The target is a peptidase from Bifidobacterium, or possibly one domain of it, and the binder was an 86-residue miniprotein.

Target sequence: MHTDVHETISDWMDKPIEELAGKRAIAITVGGTTIDGELEYRMEKTEDGLRVESLNFVNLPQYVVVCLNGGGNHLADTLFKSLNILA

Starting binder sequence: PLRRYRALVVVPRRYAEELAEAIRREGRRRGLSVEVRPLREDEDEVIYEVIVDAERRSSVFNLVVRAHDEVLGEEGIDISYLIEPL

Predicted complex (target, then binder):
Amino acid sequence: MHTDVHETISDWMDKPIEELAGKRAIAITVGGTTIDGELEYRMEKTEDGLRVESLNFVNLPQYVVVCLNGGGNHLADTLFKSLNILA
Amino acid sequence: PLRRYRALVVVPRRYAEELAEAIRREGRRRGLSVEVRPLREDEDEVIYEVIVDAERRSSVFNLVVRAHDEVLGEEGIDISYLIEPL
């Protein structure tokens, strides 16, 4: 039985971003790219000083799962054909 | 050297046209080649495809975040994006 490998966080949109950091995610983007990697939390400032919090794939910095502005937290599932964040 | 990037940007429909114009305006202000076109639309949301020629991903990131803040910052409305090199 492979229950731990098959469990997903089905309500990840309701979770705080910090709780998702460190989890493995398997995604297919709307562009058709398959991504399988670990999520890391990042906080960045723009050149204009705006603070943005995000979840990025480790070692795949071009793919961002969540992008927040001005202190709001939000996960956008519409950027993915599928997104499974594993428990 | 310049590289072509695609940013997929999800925005509520009621702010979509204003955001697209802000992205184009930020592109002009920054001297970047920017194209914005709808990829998918429904009653609630629009997904824009934003094509930017830039030296690095961070230039695209800064452009999109600034446009977002100008249009939606006071409303506190988040948007979501995915930036990838082409």
């Amino acid at each position: 039985m492979h229950t731990d490998v098959h469990e997903t966080i089905s309500d990840w949109m309701d979770k705080p971003i910090e709780e998702l950091a460190g989890k493995r995610a398997i995604a297919i983007t709307v562009g058709g790219t398959t991504i399988d990697g670990e999520l890391e939390y990042r906080m960045e400032k723009t050149e204009d000083g705006l603070r943005v919090e995000s979840l990025n794939f480790v070692n795949l910095p071009q793919y961002v799962v969540v992008c927040l502005n001005g202190g709001g937290n939000h996960l956008a599932d519409t950027l993915f054909k599928s997104l499974n964040i594993l428990a | 050297p310049l590289r072509r990037y695609r940013a997929l940007v999800v925005v509520p429909r009621r702010y979509a046209e204003e955001l697209a114009e802000a992205i184009r305006r930020e592109g002009r202000r920054r001297g970047l080649s920017v194209e914005v076109r709808p990829l998918r639309e429904d009653e609630d949301e629009v997904i824009y495809e934003v094509i930017v020629d830039a030296e690095r991903r961070s230039s695209v990131f800064n452009l999109v975040v600034r446009a977002h803040d100008e249009v939606l910052g006071e409303e506190g409305i988040d948007i979501s994006y995915l930036i990838e090199p082409l």

The site spanned several target strands and nearby loops. At the start, the binder's second helix lay against target T46, E47, L50 and V52, while its fourth strand reached target T29, Q62, A76 and L79. All structures were modelled and all binding effects predicted from those models; nothing was measured.

The first candidate was S80A, in the binder's fourth strand, where the serine rested against target A76. It ranked higher and became the best design so far. Alanine kept that contact and added target L75, while binder I47 reached target T78 and binder D78 hydrogen-bonded to the target G71 backbone. A small nonpolar group probably suited this spot better than a hydroxyl.

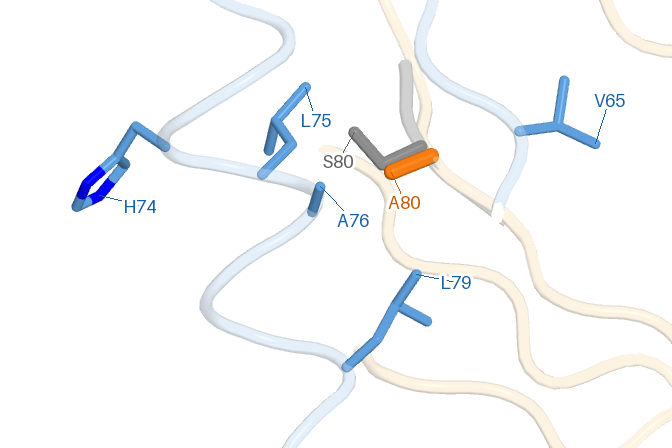
S80A near target L75 and A76, with the old side chain gray, the new one orange and target residues blue. Here and below, any dashes link polar atoms that lie close in one sampled model; the text follows the consensus of the predictions, so the two can differ.

I47V/N62D changed a third-strand isoleucine touching target V30 and T78, and a second-helix asparagine hydrogen-bonded to the target E47 backbone. Predicted affinity decreased, and the pair was dropped. The binder could not be placed reliably. Valine has less reach, and aspartate would put a negative charge beside a glutamate, so either could have been responsible.

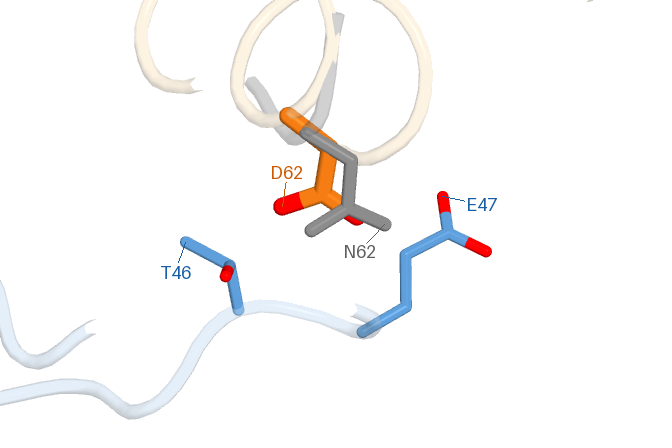
N62D beside target T46 and E47.

In E45R/I83V, third-strand E45 had only grazed target H74, L75 and T78, and fourth-strand I83 had brushed target Q62 and Y63. Computed binding went down sharply, so neither was kept. No dependable complex emerged, and such faint original contacts did not explain the loss.

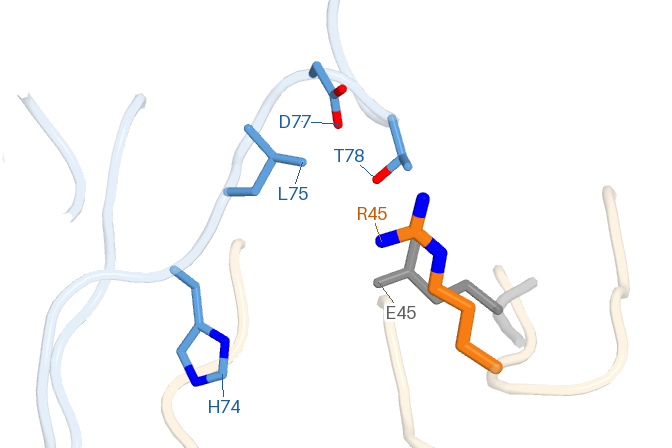
E45R with target H74, L75 and T78.

L39I/E84P altered a second-strand leucine lying against target V30 and a fourth-strand glutamate hydrogen-bonded to target T33. This candidate ranked far lower and was discarded, its binding mode uncertain. Proline cannot make the glutamate's hydrogen bond and tends to disrupt strands, though the isoleucine may also have contributed.

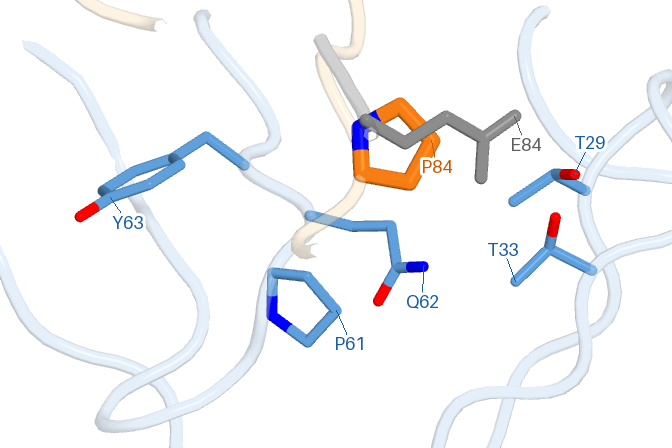
E84P, overlaid on the earlier design's pose, near target T29 and T33.

Next came L8A/H68Y. The leucine, in the first strand, touched target V30, while the histidine, in the second helix, had no consistent partner. Predicted affinity increased, and both mutations were carried forward. Alanine only skimmed target V30 and L79, and tyrosine found no stable contact yet. Elsewhere, binder R57 gained a salt bridge to target E44 and binder R30 lost one to target D48. The benefit may have come from a shift in how the binder sat.

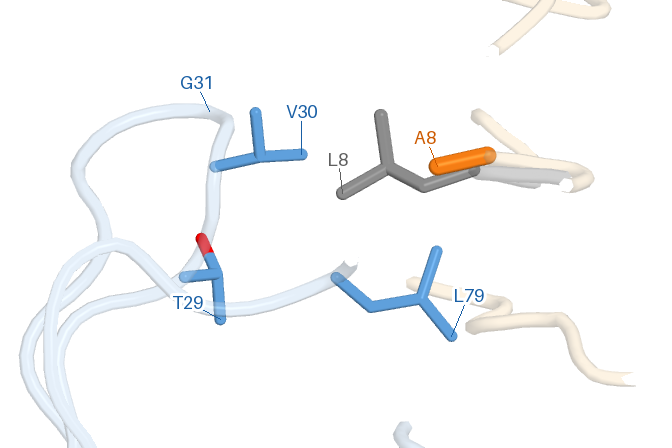
L8A beside target V30 and L79.

F61K/Y81L replaced two aromatics: F61 in the second helix, against target E44, K45, T46 and V52, and Y81 in the fourth strand, against target V64 and V66. Computed binding went up, making this the best design so far. Lysine formed a salt bridge with target E44 and touched target V66, while leucine lay against that valine and made a backbone-to-backbone hydrogen bond with it. Charge complementarity and closer strand pairing were both plausible reasons.

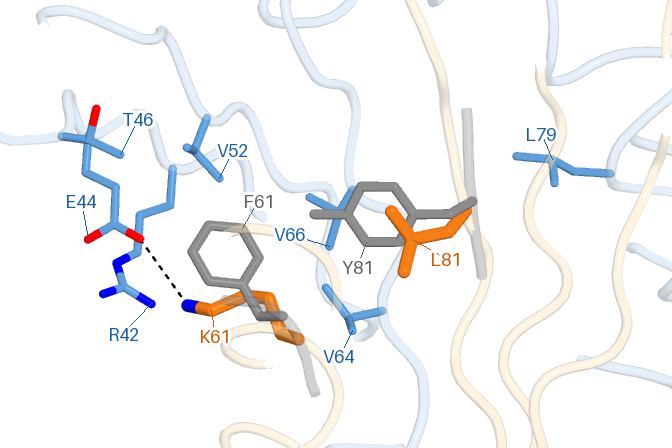
F61K/Y81L with target E44, T46, V52, V64 and V66.

For D69L/I79L, the second-helix aspartate had touched target L50 and sat near the like charge of target D48. The fourth-strand isoleucine had contacted target L68 and paired with its backbone. Together the mutations were predicted to be helpful, and both stayed. Binder L69 settled against target D48 and L50, and binder L79 preserved the isoleucine's interactions. Relief of charge repulsion was a likely explanation, although D69L was not tested alone.

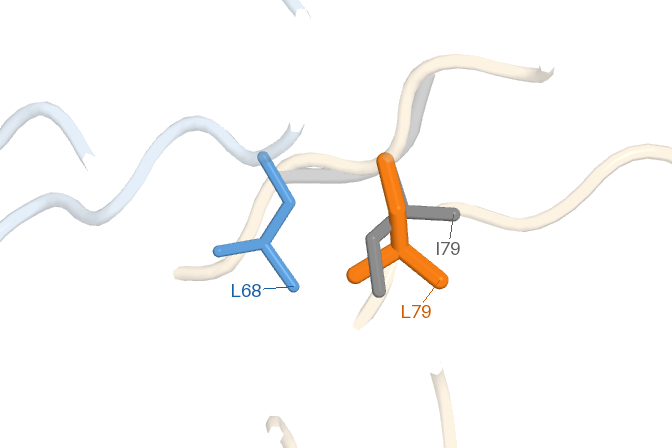
I79L against target L68.

I47E changed only the third-strand residue resting on target T78. Predicted affinity decreased steeply, and isoleucine was retained. The model gave no trustworthy placement, possibly because a carboxylate is costly to bury where a hydrocarbon side chain had fitted.

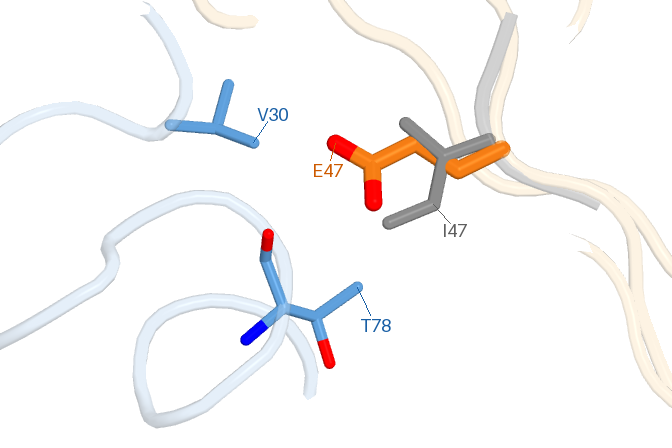
I47E, overlaid on the earlier design's pose, with target V30 and T78.

R40E/Y68H reversed the charge of a second-strand arginine hydrogen-bonded to the target D77 backbone, and undid the tyrosine, which by now touched target L50 and L68. It ranked much lower and was set aside. Glutamate had no lasting partner, and histidine reached only target L68. An acid near target D77 and reduced nonpolar coverage could each have hurt.

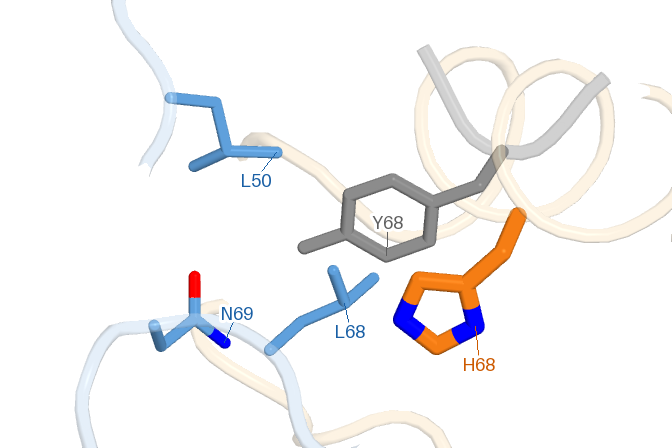
Y68H near target L50 and L68.

R6M/L81M put methionines in place of a first-strand arginine that grazed target G31 and the leucine paired with target V66. Computed binding went down heavily, and both were rejected. Binder M6 made no regular contact, while binder M81 switched both its side-chain contact and its backbone bond to target V65. This suggested slipped strand pairing, though the loss of arginine may have mattered too.

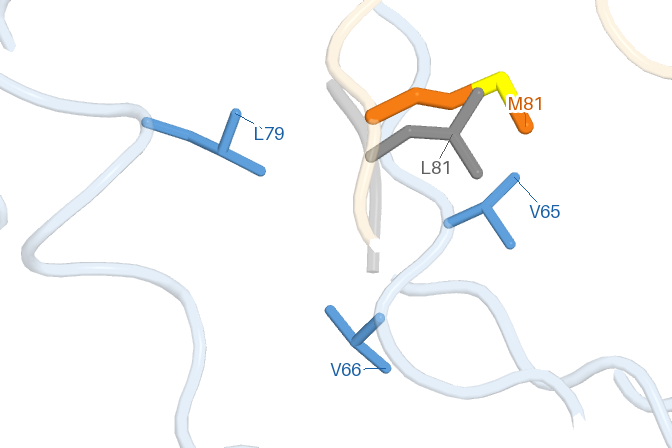
L81M with target V65 and V66.

A80Y enlarged the fourth-strand alanine, then nestled against target G71 and H74. The mutation was predicted to be very harmful and was not adopted. Tyrosine touched target C67, H74 and L79 and hydrogen-bonded to the target G72 backbone, but binder V10, R40 and R57 lost contacts with target H74, D77 and Q62, respectively. The ring probably won its local contacts by displacing the rest of the interface.

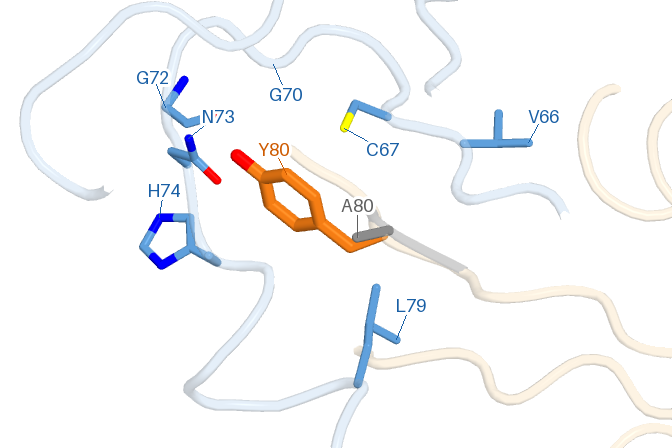
A80Y among target C67, G72, H74 and L79.

L82F/E84A changed two fourth-strand residues. The leucine sat against target T29, L79 and F80, and the glutamate hydrogen-bonded to target T29 and touched target Y63. The candidate ranked far below the best design so far and was abandoned. With no reliable model of the complex, crowding by phenylalanine and the missing hydrogen bond remained only possible causes.

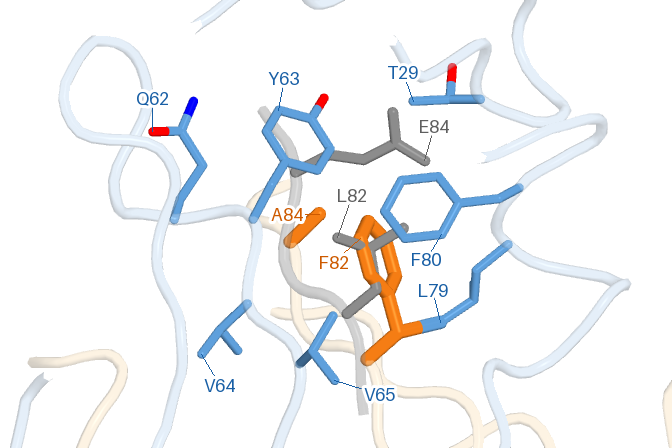
L82F/E84A with target T29, Y63, L79 and F80.

A8I lengthened the first-strand residue that skimmed target V30 and L79. Computed binding went down, so alanine stayed. Isoleucine made fuller contact with both, but binder R57 lost target Q62. Together with the earlier removal of leucine, this hinted that a small residue here let the binder sit better.

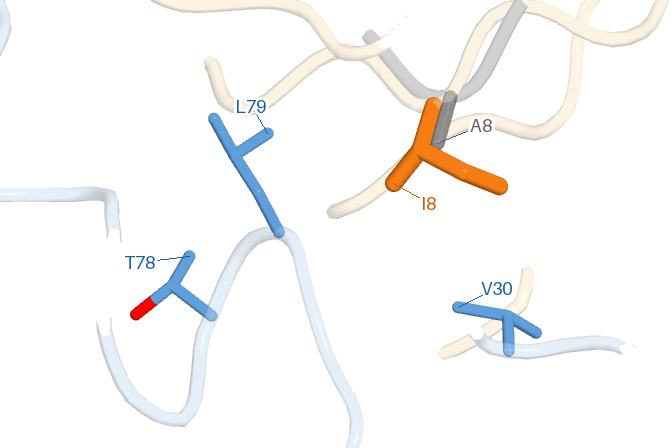
A8I beside target V30 and L79.

A80H placed an imidazole where alanine met target G71 and H74. Predicted affinity decreased greatly, and the mutation was dropped. The binder's position was unresolved, but the result agreed with A80Y in suggesting too little room for a ring.

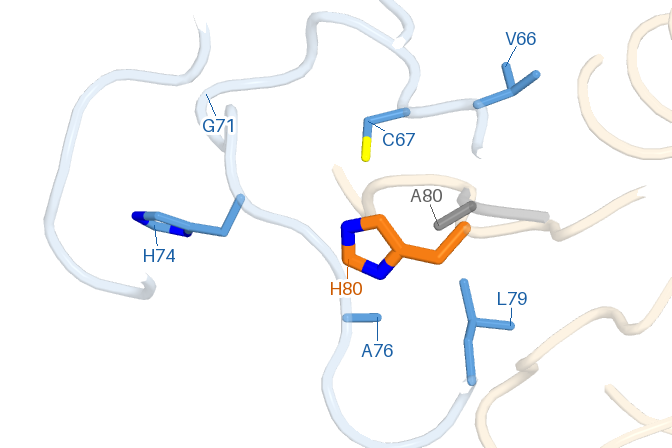
A80H near target G71 and H74.

Y5F/E84L altered first-strand Y5, hydrogen-bonded to target Q62, and E84, hydrogen-bonded to target T29. The pair was predicted to be strongly harmful and was left behind. No convincing arrangement was found. Neither new side chain can form those bonds, which may explain the loss without showing which mattered more.

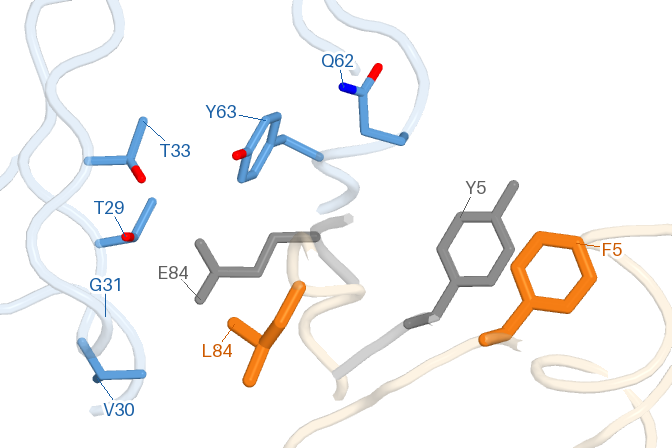
Y5F/E84L with target T29, Q62 and Y63.

L69H/L81Q exchanged the helix leucine against target D48 and L50 and the strand leucine against target V66. It ranked far lower, and both leucines were kept. The modelled complex was unreliable; polar side chains presumably matched target L50 and V66 poorly.

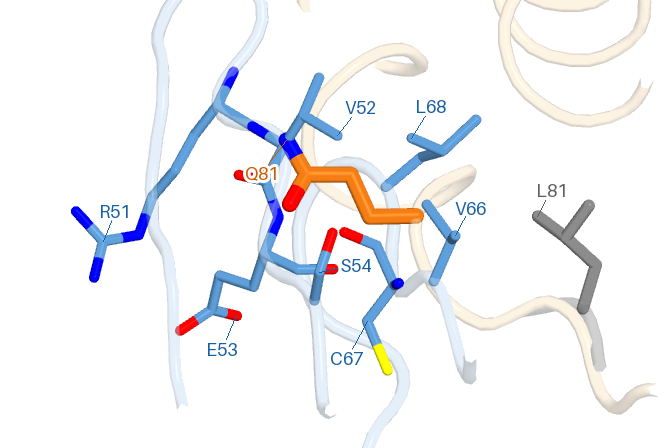
L81Q, overlaid on the earlier design's pose, near target V66, C67 and L68.

R6K kept the positive charge of the first-strand residue that grazed target G31. Computed binding went down substantially, and arginine remained. Lysine brushed the same glycine, yet binder V10 lost target H74 and T78, and binder R40 lost its bond to target D77. The local contacts did not explain these wider changes.

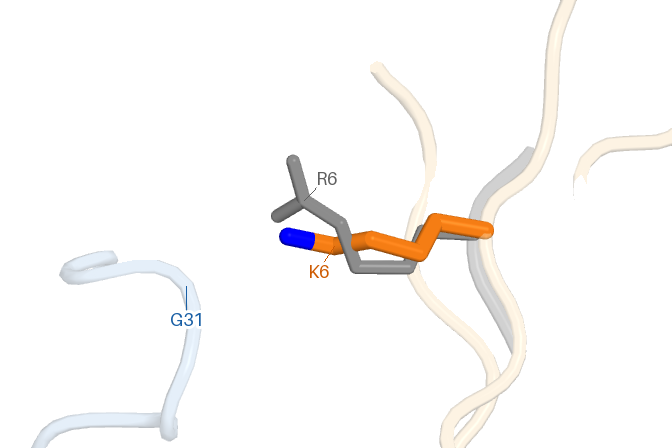
R6K next to target G31.

The best design overall carried L8A/F61K/H68Y/D69L/I79L/S80A/Y81L. It ranked far higher than the start, and its interface was predicted with confidence.

Final binder sequence: PLRRYRAAVVVPRRYAEELAEAIRREGRRRGLSVEVRPLREDEDEVIYEVIVDAERRSSVKNLVVRAYLEVLGEEGIDLALLIEPL

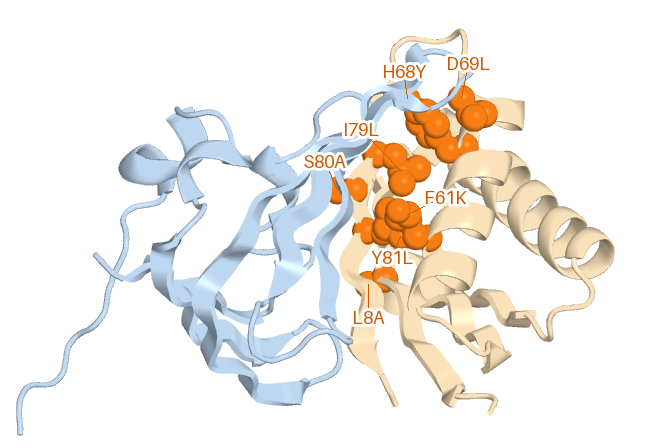
The final complex, with the target pale blue, the binder pale orange and side chains that differ from the start as orange spheres.

The predictions favored a binder that paired with the target's strand, through backbone hydrogen bonds from binder L79, L81 and I83 to target L68, V66 and V64. Along that binder strand, the preferred design had nonpolar side chains at those positions, a small alanine at 80, and L82 against target T29, L79 and F80. Its second helix offered K61 to target E44, R66 to target D48, and Y68 and L69 to target L50. Binder V10 and I47 covered target T78, while binder Y5, R40 and E84 hydrogen-bonded to target Q62, D77 and T29. Many of these preferences rested on paired mutations or on modelled contacts alone.

The clearest changes to avoid in the binder, each predicted to be harmful by itself, were a ring at 80, glutamate at 47, isoleucine at 8 and lysine in place of R6. Extra local contacts were not favored when they came with losses elsewhere on the interface.